Engineer: The target is the S-adenosyl-l-methionine hydroxide adenosyltransferase C-terminal domain-containing protein from Planctomycetia.

Target sequence: MPGKIEGTIVAFSSDGNLVSDIPNSSLAGAPRGENVLIACDEHETIGLFEPGHGQPDMTLLALLGESGFLELTIVSDSAKIMLGVSRGTPIVVKW

Starting minibinder: MNEYAVKQVIFLQNRLRQFPGKREEVVERYRDQFFRVSKKNADLSDAEIRRIVEEVIAVALAQ

Computed backbone of the complex, before any changes:
Amino acid sequence: MPGKIEGTIVAFSSDGNLVSDIPNSSLAGAPRGENVLIACDEHETIGLFEPGHGQPDMTLLALLGESGFLELTIVSDSAKIMLGVSRGTPIVVKW
Amino acid sequence: MNEYAVKQVIFLQNRLRQFPGKREEVVERYRDQFFRVSKKNADLSDAEIRRIVEEVIAVALAQ
Repeated sequence: MPGKIEGTIVAFSSDGNLVSDIPNSSLAGAPRGENVLIACDEHETIGLFEPGHGQPDMTLLALLGESGFLELTIVSDSAKIMLGVSRGTPIVVKW
Repeated sequence: MNEYAVKQVIFLQNRLRQFPGKREEVVERYRDQFFRVSKKNADLSDAEIRRIVEEVIAVALAQ
């Protein structure tokens, strides 16, 4: 079933992740493979990932964060610094 | 090439791998974002930022 969820970047984690207001639970119906597109500002990424994902350094990921909310992370770096995204920026998840 | 630029090359290469059918779009988005972020965070002229981003792009595409 196709879907779309819209949210907003509301915080930055201590690791520099962009923390949204989209609860991980709201994404329970979304596929866990490559069929999910996440867009924030001019940045896109595909796939929803969980902690322990094993993706390479410097990879932009949509992470089902331990905070309970969807986050954008760059593996081993700061998404806040690298992407320059502000609080209040929209984030869209589509599948 | 300094450590920052090497990280930028790796970042862009990962983006290109993730979207292989959209290489020009990925590069254009990266160029615009790099410029915007660099103006916000660095004390560099527009020309210097442009020179750096084009070098990163060239290196990323060569590999």

Analyst: All structures here are modeled, so every effect on binding is a prediction, not a measurement.

Engineer: What do the binder mutations K7W, R15Q and F19Y do together?

Analyst: In the first helix, K7 lies against target M58 and pairs with D77, while R15 hydrogen-bonds to target E44's backbone. Loop residue F19 covers target E44, T45 and I46. Predicted binding is sharply reduced. No reliable pose emerges, and no single mutation can be blamed.

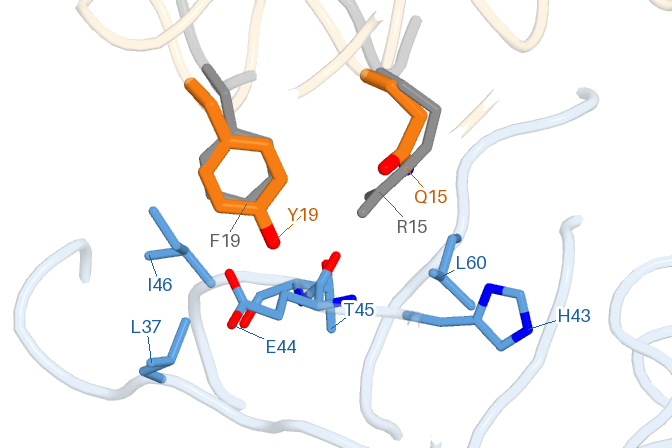
F19Y and R15Q near target H43 to I46, with old side chains gray, new ones orange and target residues blue. The close-ups each come from a single predicted structure, whose polar contacts are dashed; the description keeps to bonds found in a majority of the models.

Engineer: What about V37F?

Analyst: V37, in the binder's second helix, grazes target I81 to G84. The mutation is predicted to destabilize the complex. The binder's placement becomes uncertain; perhaps the ring is too bulky here.

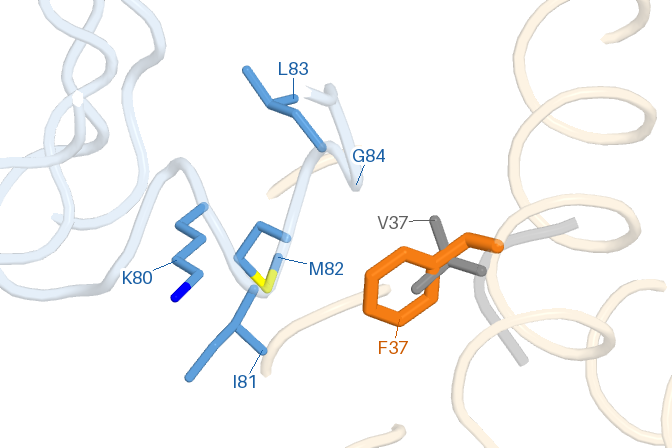
V37F beside target I81, M82, L83 and G84.

Engineer: And V37F with Q18R and K40R?

Analyst: Besides V37's light contacts, binder Q18 hydrogen-bonds to target T45 and the I46 backbone and rests on I46, while K40 brushes target G84 and S86. Predicted binding is reduced, with no dependable pose. V37F could account for that, so the other mutations remain hard to judge.

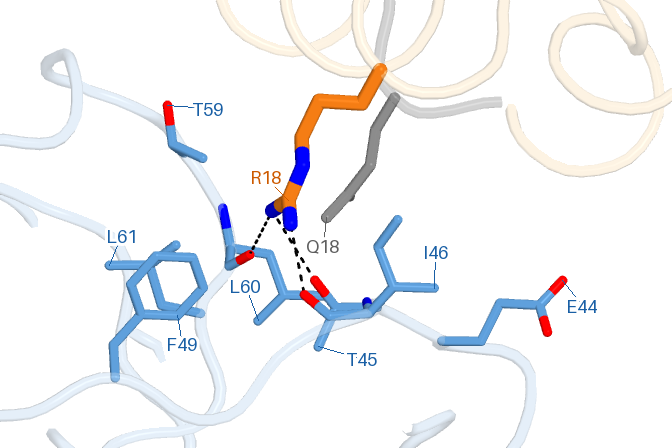
Q18R near target T45, I46 and T59.

Engineer: How does a variant with K7Y, N14H and Q18I fare?

Analyst: K7 meets target M58 and D77, Q18 meets target T45 and I46, and N14 hydrogen-bonds to target T59 and the backbone of D57 and M58. The variant is predicted to destabilize the complex greatly. Its pose is unresolved, but replacing these polar side chains together probably disrupts the first helix's anchoring.

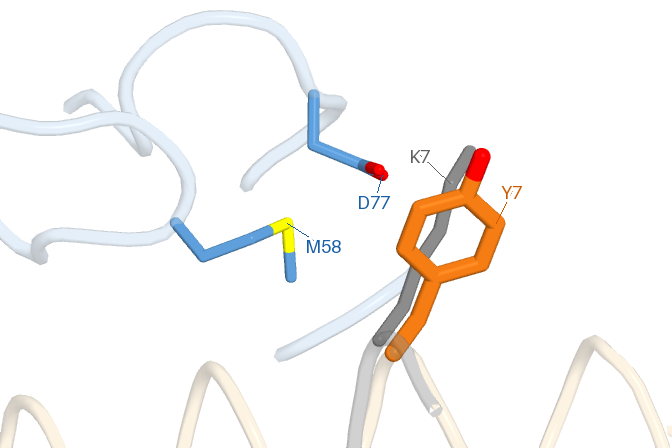
K7Y beside target M58 and D77, with the variant laid onto the earlier design's pose.

Engineer: What does R15Q do alone?

Analyst: It replaces the arginine bonded to target E44's backbone. Predicted binding is greatly improved, making this the best design so far. Glutamine keeps that hydrogen bond, so the contacts don't explain the gain; a shorter, neutral side chain may be easier to bury. The earlier loss with K7W and F19Y therefore probably came from one or both of those.

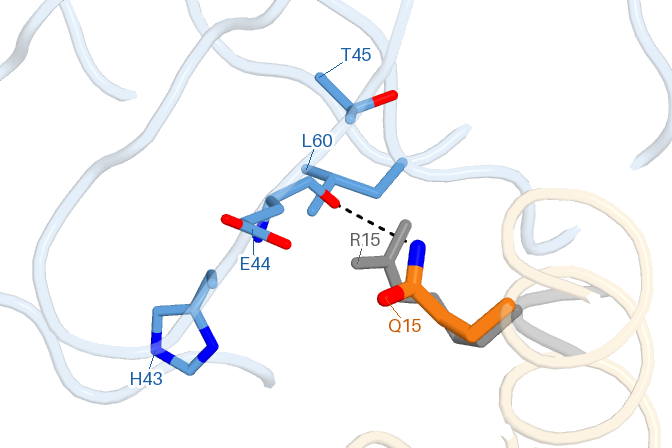
R15Q near target H43, E44 and T45.

Engineer: Keeping R15Q, what happens with I10E?

Analyst: I10, in the binder's first helix, leans on target M58. Predicted binding is essentially unchanged, so isoleucine stays. Glutamate also touches M58, presumably through its methylene groups, and binder F11 picks up target L83.

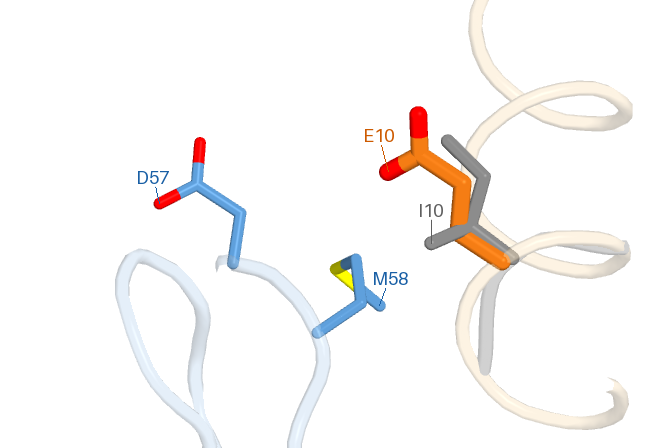
I10E beside target D57 and M58.

Engineer: And N14D?

Analyst: N14 supplies the hydrogen bonds to target D57, M58 and T59. This mutation is predicted to strongly destabilize the complex, and it leaves no trustworthy pose. Aspartate is similar in size but cannot donate hydrogen bonds to backbone carbonyls. That loss, plus a negative charge near target D57, is the likely cause.

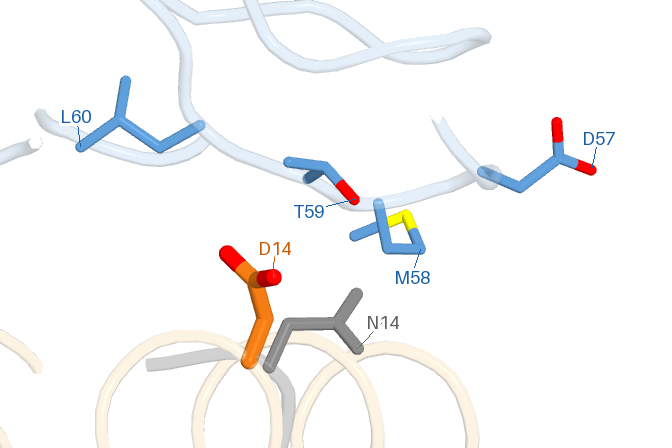
N14D near target D57, M58 and T59.

Engineer: What about F19A?

Analyst: In the best design so far, F19 sits against target L37, E44, T45 and I46. With alanine, predicted binding is greatly reduced. The binder cannot be placed confidently, but a methyl group presumably leaves most of that strand surface uncovered.

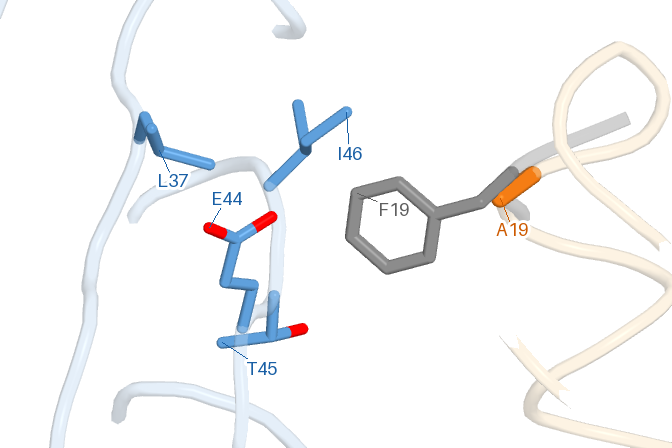
F19A beside target L37, E44, T45 and I46.

Engineer: Suppose V6Q, R29T and D32R come together.

Analyst: V6 has no consistent target contact. In the binder's second helix, R29 lies against target E42 and E44, forming a salt bridge with the latter, and D32 skims target E42. Predicted binding is improved, and all three carry forward. T29 still touches E42, while R32 packs against it and forms a salt bridge. Binder R36 gains a bridge to target D41, though binder Q33 loses a hydrogen bond to target M82's backbone. Reversing the charge beside this acidic loop plausibly helps, but no mutation is isolated.

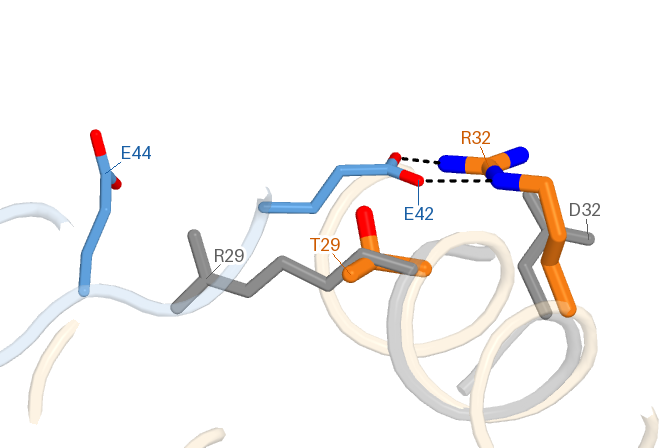
R29T and D32R near target E42 and E44.

Engineer: From there, what does Q33T do?

Analyst: Q33 hydrogen-bonds to target D41 and H43 and rests on H43. Threonine is predicted to stabilize the complex and joins the best design so far. It gives up those bonds and nestles against target E42 and H43, while binder Q18 gains a hydrogen bond to target I46's backbone. A compact side chain may let the binder settle more snugly.

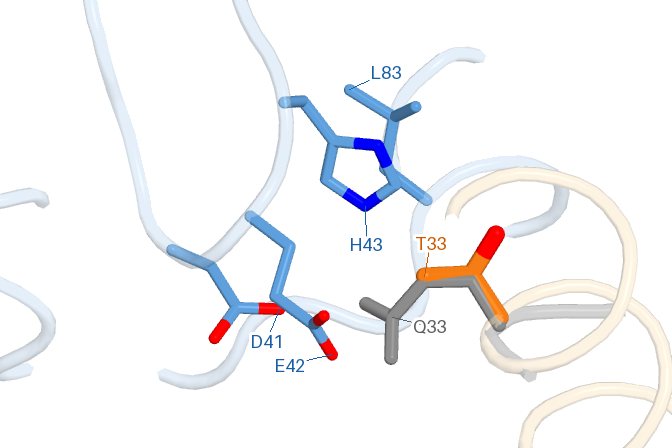
Q33T among target D41, E42, H43 and L83.

Engineer: How about F19T on that design?

Analyst: The phenyl ring still covers target L37 and E44 to I46. Predicted binding is severely reduced. Threonine makes no lasting target contact, and binder T33 leaves target E42. New contacts elsewhere with target M82 and L83 apparently cannot replace the ring.

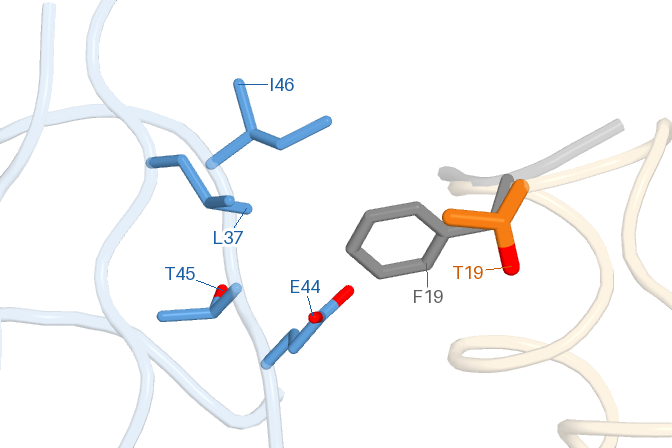
F19T near target L37, E44, T45 and I46.

Engineer: And Q8N?

Analyst: Q8, in the binder's first helix, only grazes target M82. The mutation leaves predicted binding about unchanged and is not kept. Asparagine's contact is equally faint, suggesting a peripheral position. Elsewhere, the binder gains contacts with target L83 and loses some with E42 and I46.

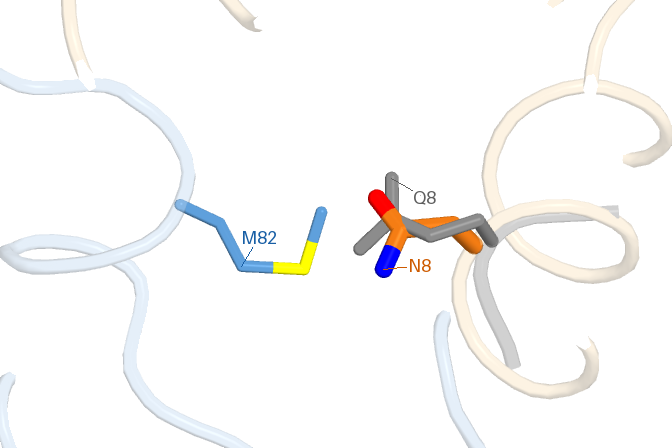
Q8N beside target M82.

Engineer: What comes of K7R, F19S and R32E?

Analyst: K7 contacts target M58 and D77, F19 covers the patch around target I46, and R32 pairs with target E42. Together the mutations are predicted to destabilize the complex severely. R7 keeps lysine's contacts and adds a hydrogen bond to target S76's backbone, but S19 loses touch with the target and E32 puts a negative charge beside E42. Those last two are the likely liabilities, although their shares can't be separated.

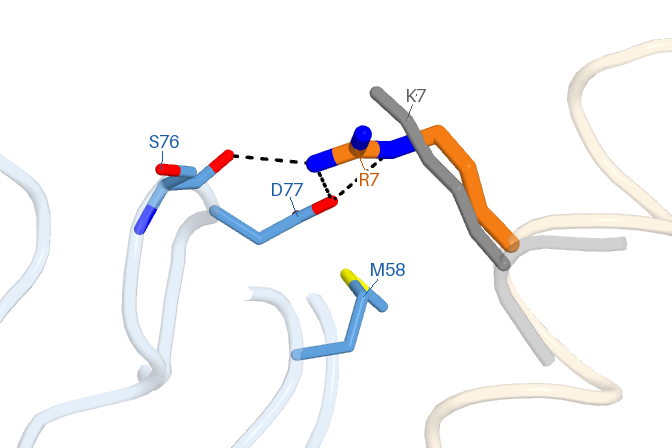
K7R near target M58, S76 and D77.

Engineer: What about F19M, V37L and K40R?

Analyst: F19 spans its strand patch, V37 skims target I81 to G84, and K40 just reaches target G84. Predicted binding is reduced. Binder L37 now packs against target M82 and R40 bonds to target G84's backbone, but M19 retains only target E44, and binder Q18 loses its bond to target I46. Methionine, though hydrophobic, probably lacks the ring's broad face, and that may outweigh the additions.

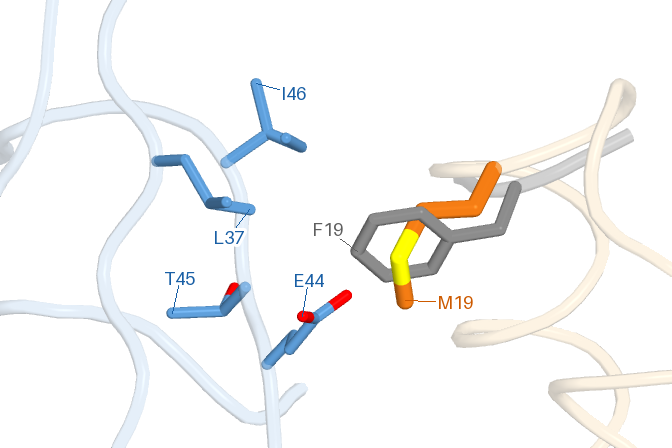
F19M beside target L37, E44, T45 and I46.

Engineer: And K7R with N14T and K40L?

Analyst: K7 touches target M58 and D77, N14 bonds to target D57 through T59, and K40 brushes target G84. Overall, predicted binding is roughly unchanged, so none is adopted. R7 again adds the bond to target S76, T14 keeps only the bond to target M58's backbone, and L40 has no steady contact. Binder Q18 gains packing, while R36 loses its bridge to target E42. Gains and losses may cancel, and threonine, unlike aspartate, can still donate a hydrogen bond.

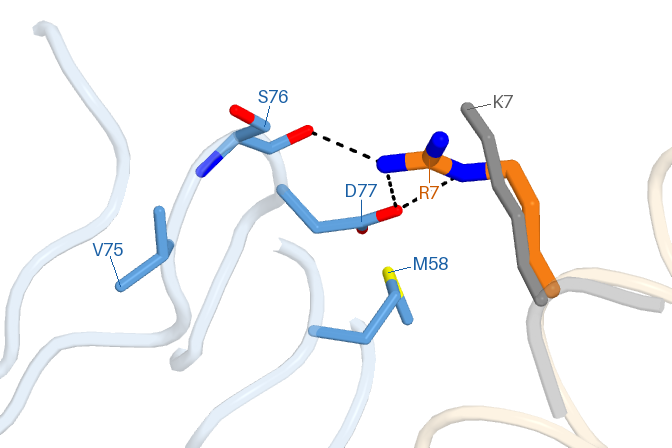
K7R alongside target M58, V75, S76 and D77.

Engineer: What does I10T do?

Analyst: I10 still rests on target M58. Predicted binding is effectively unchanged, and isoleucine remains. Threonine preserves the contact, as glutamate does, which suggests this position tolerates varied chemistry.

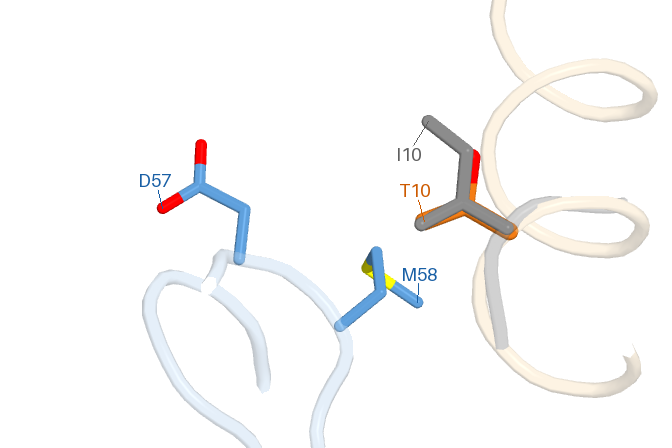
I10T near target D57 and M58.

Engineer: And F11Y?

Analyst: F11, in the binder's first helix, sits among hydrophobic target residues M58, I74 and M82. With tyrosine, predicted binding is about unchanged, so phenylalanine stays. The ring keeps the same partners, and the hydroxyl seems to be accommodated without adding anything.

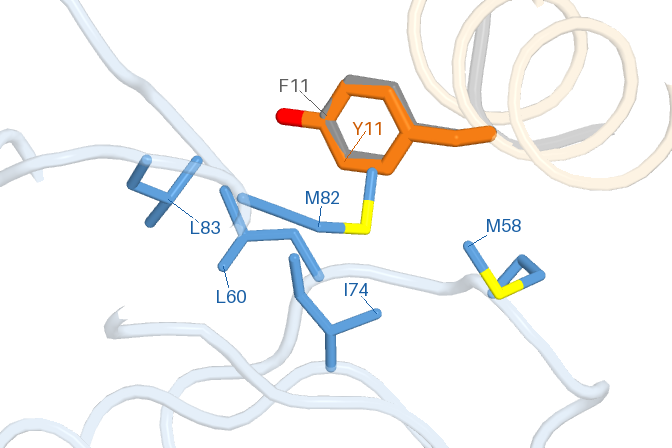
F11Y among target M58, I74 and M82.

Engineer: Which design is best overall?

Analyst: The one carrying V6Q, R15Q, R29T, D32R and Q33T. Its predicted binding is greatly improved over the start, and its interface is modeled with confidence.

Final sequence: MNEYAQKQVIFLQNQLRQFPGKREEVVETYRRTFFRVSKKNADLSDAEIRRIVEEVIAVALAQ

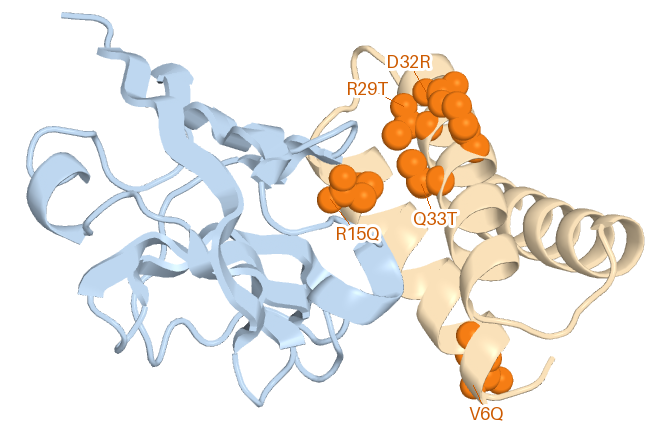
The final complex, with the target pale blue, the binder pale orange and side chains that differ from the start as orange spheres.

Engineer: So what does this target want from a binder?

Analyst: The predictions favor two aromatic contacts: binder F19 over target L37 and E44 to I46, and phenylalanine or tyrosine at binder position 11 against target M58, I74 and M82. Between them, they favor neutral hydrogen-bonding side chains: N14 toward target D57 to T59, Q15 toward target E44, and Q18 toward target T45 and I46. Binder K7 pairs with target D77 and binder K22 with target E44, though neither is tested alone.

On the second helix, they favor a compact threonine at 33, and arginines at 32 and 36 facing the target's acidic D41 and E42 loop. The support for R32 comes only from combined mutations, and that for R36 only from contacts. Binder positions 8 and 10 appear tolerant.

They disfavor small side chains at binder position 19, aspartate at 14, arginine at 15, phenylalanine at 37 and, probably, a negative charge at 32.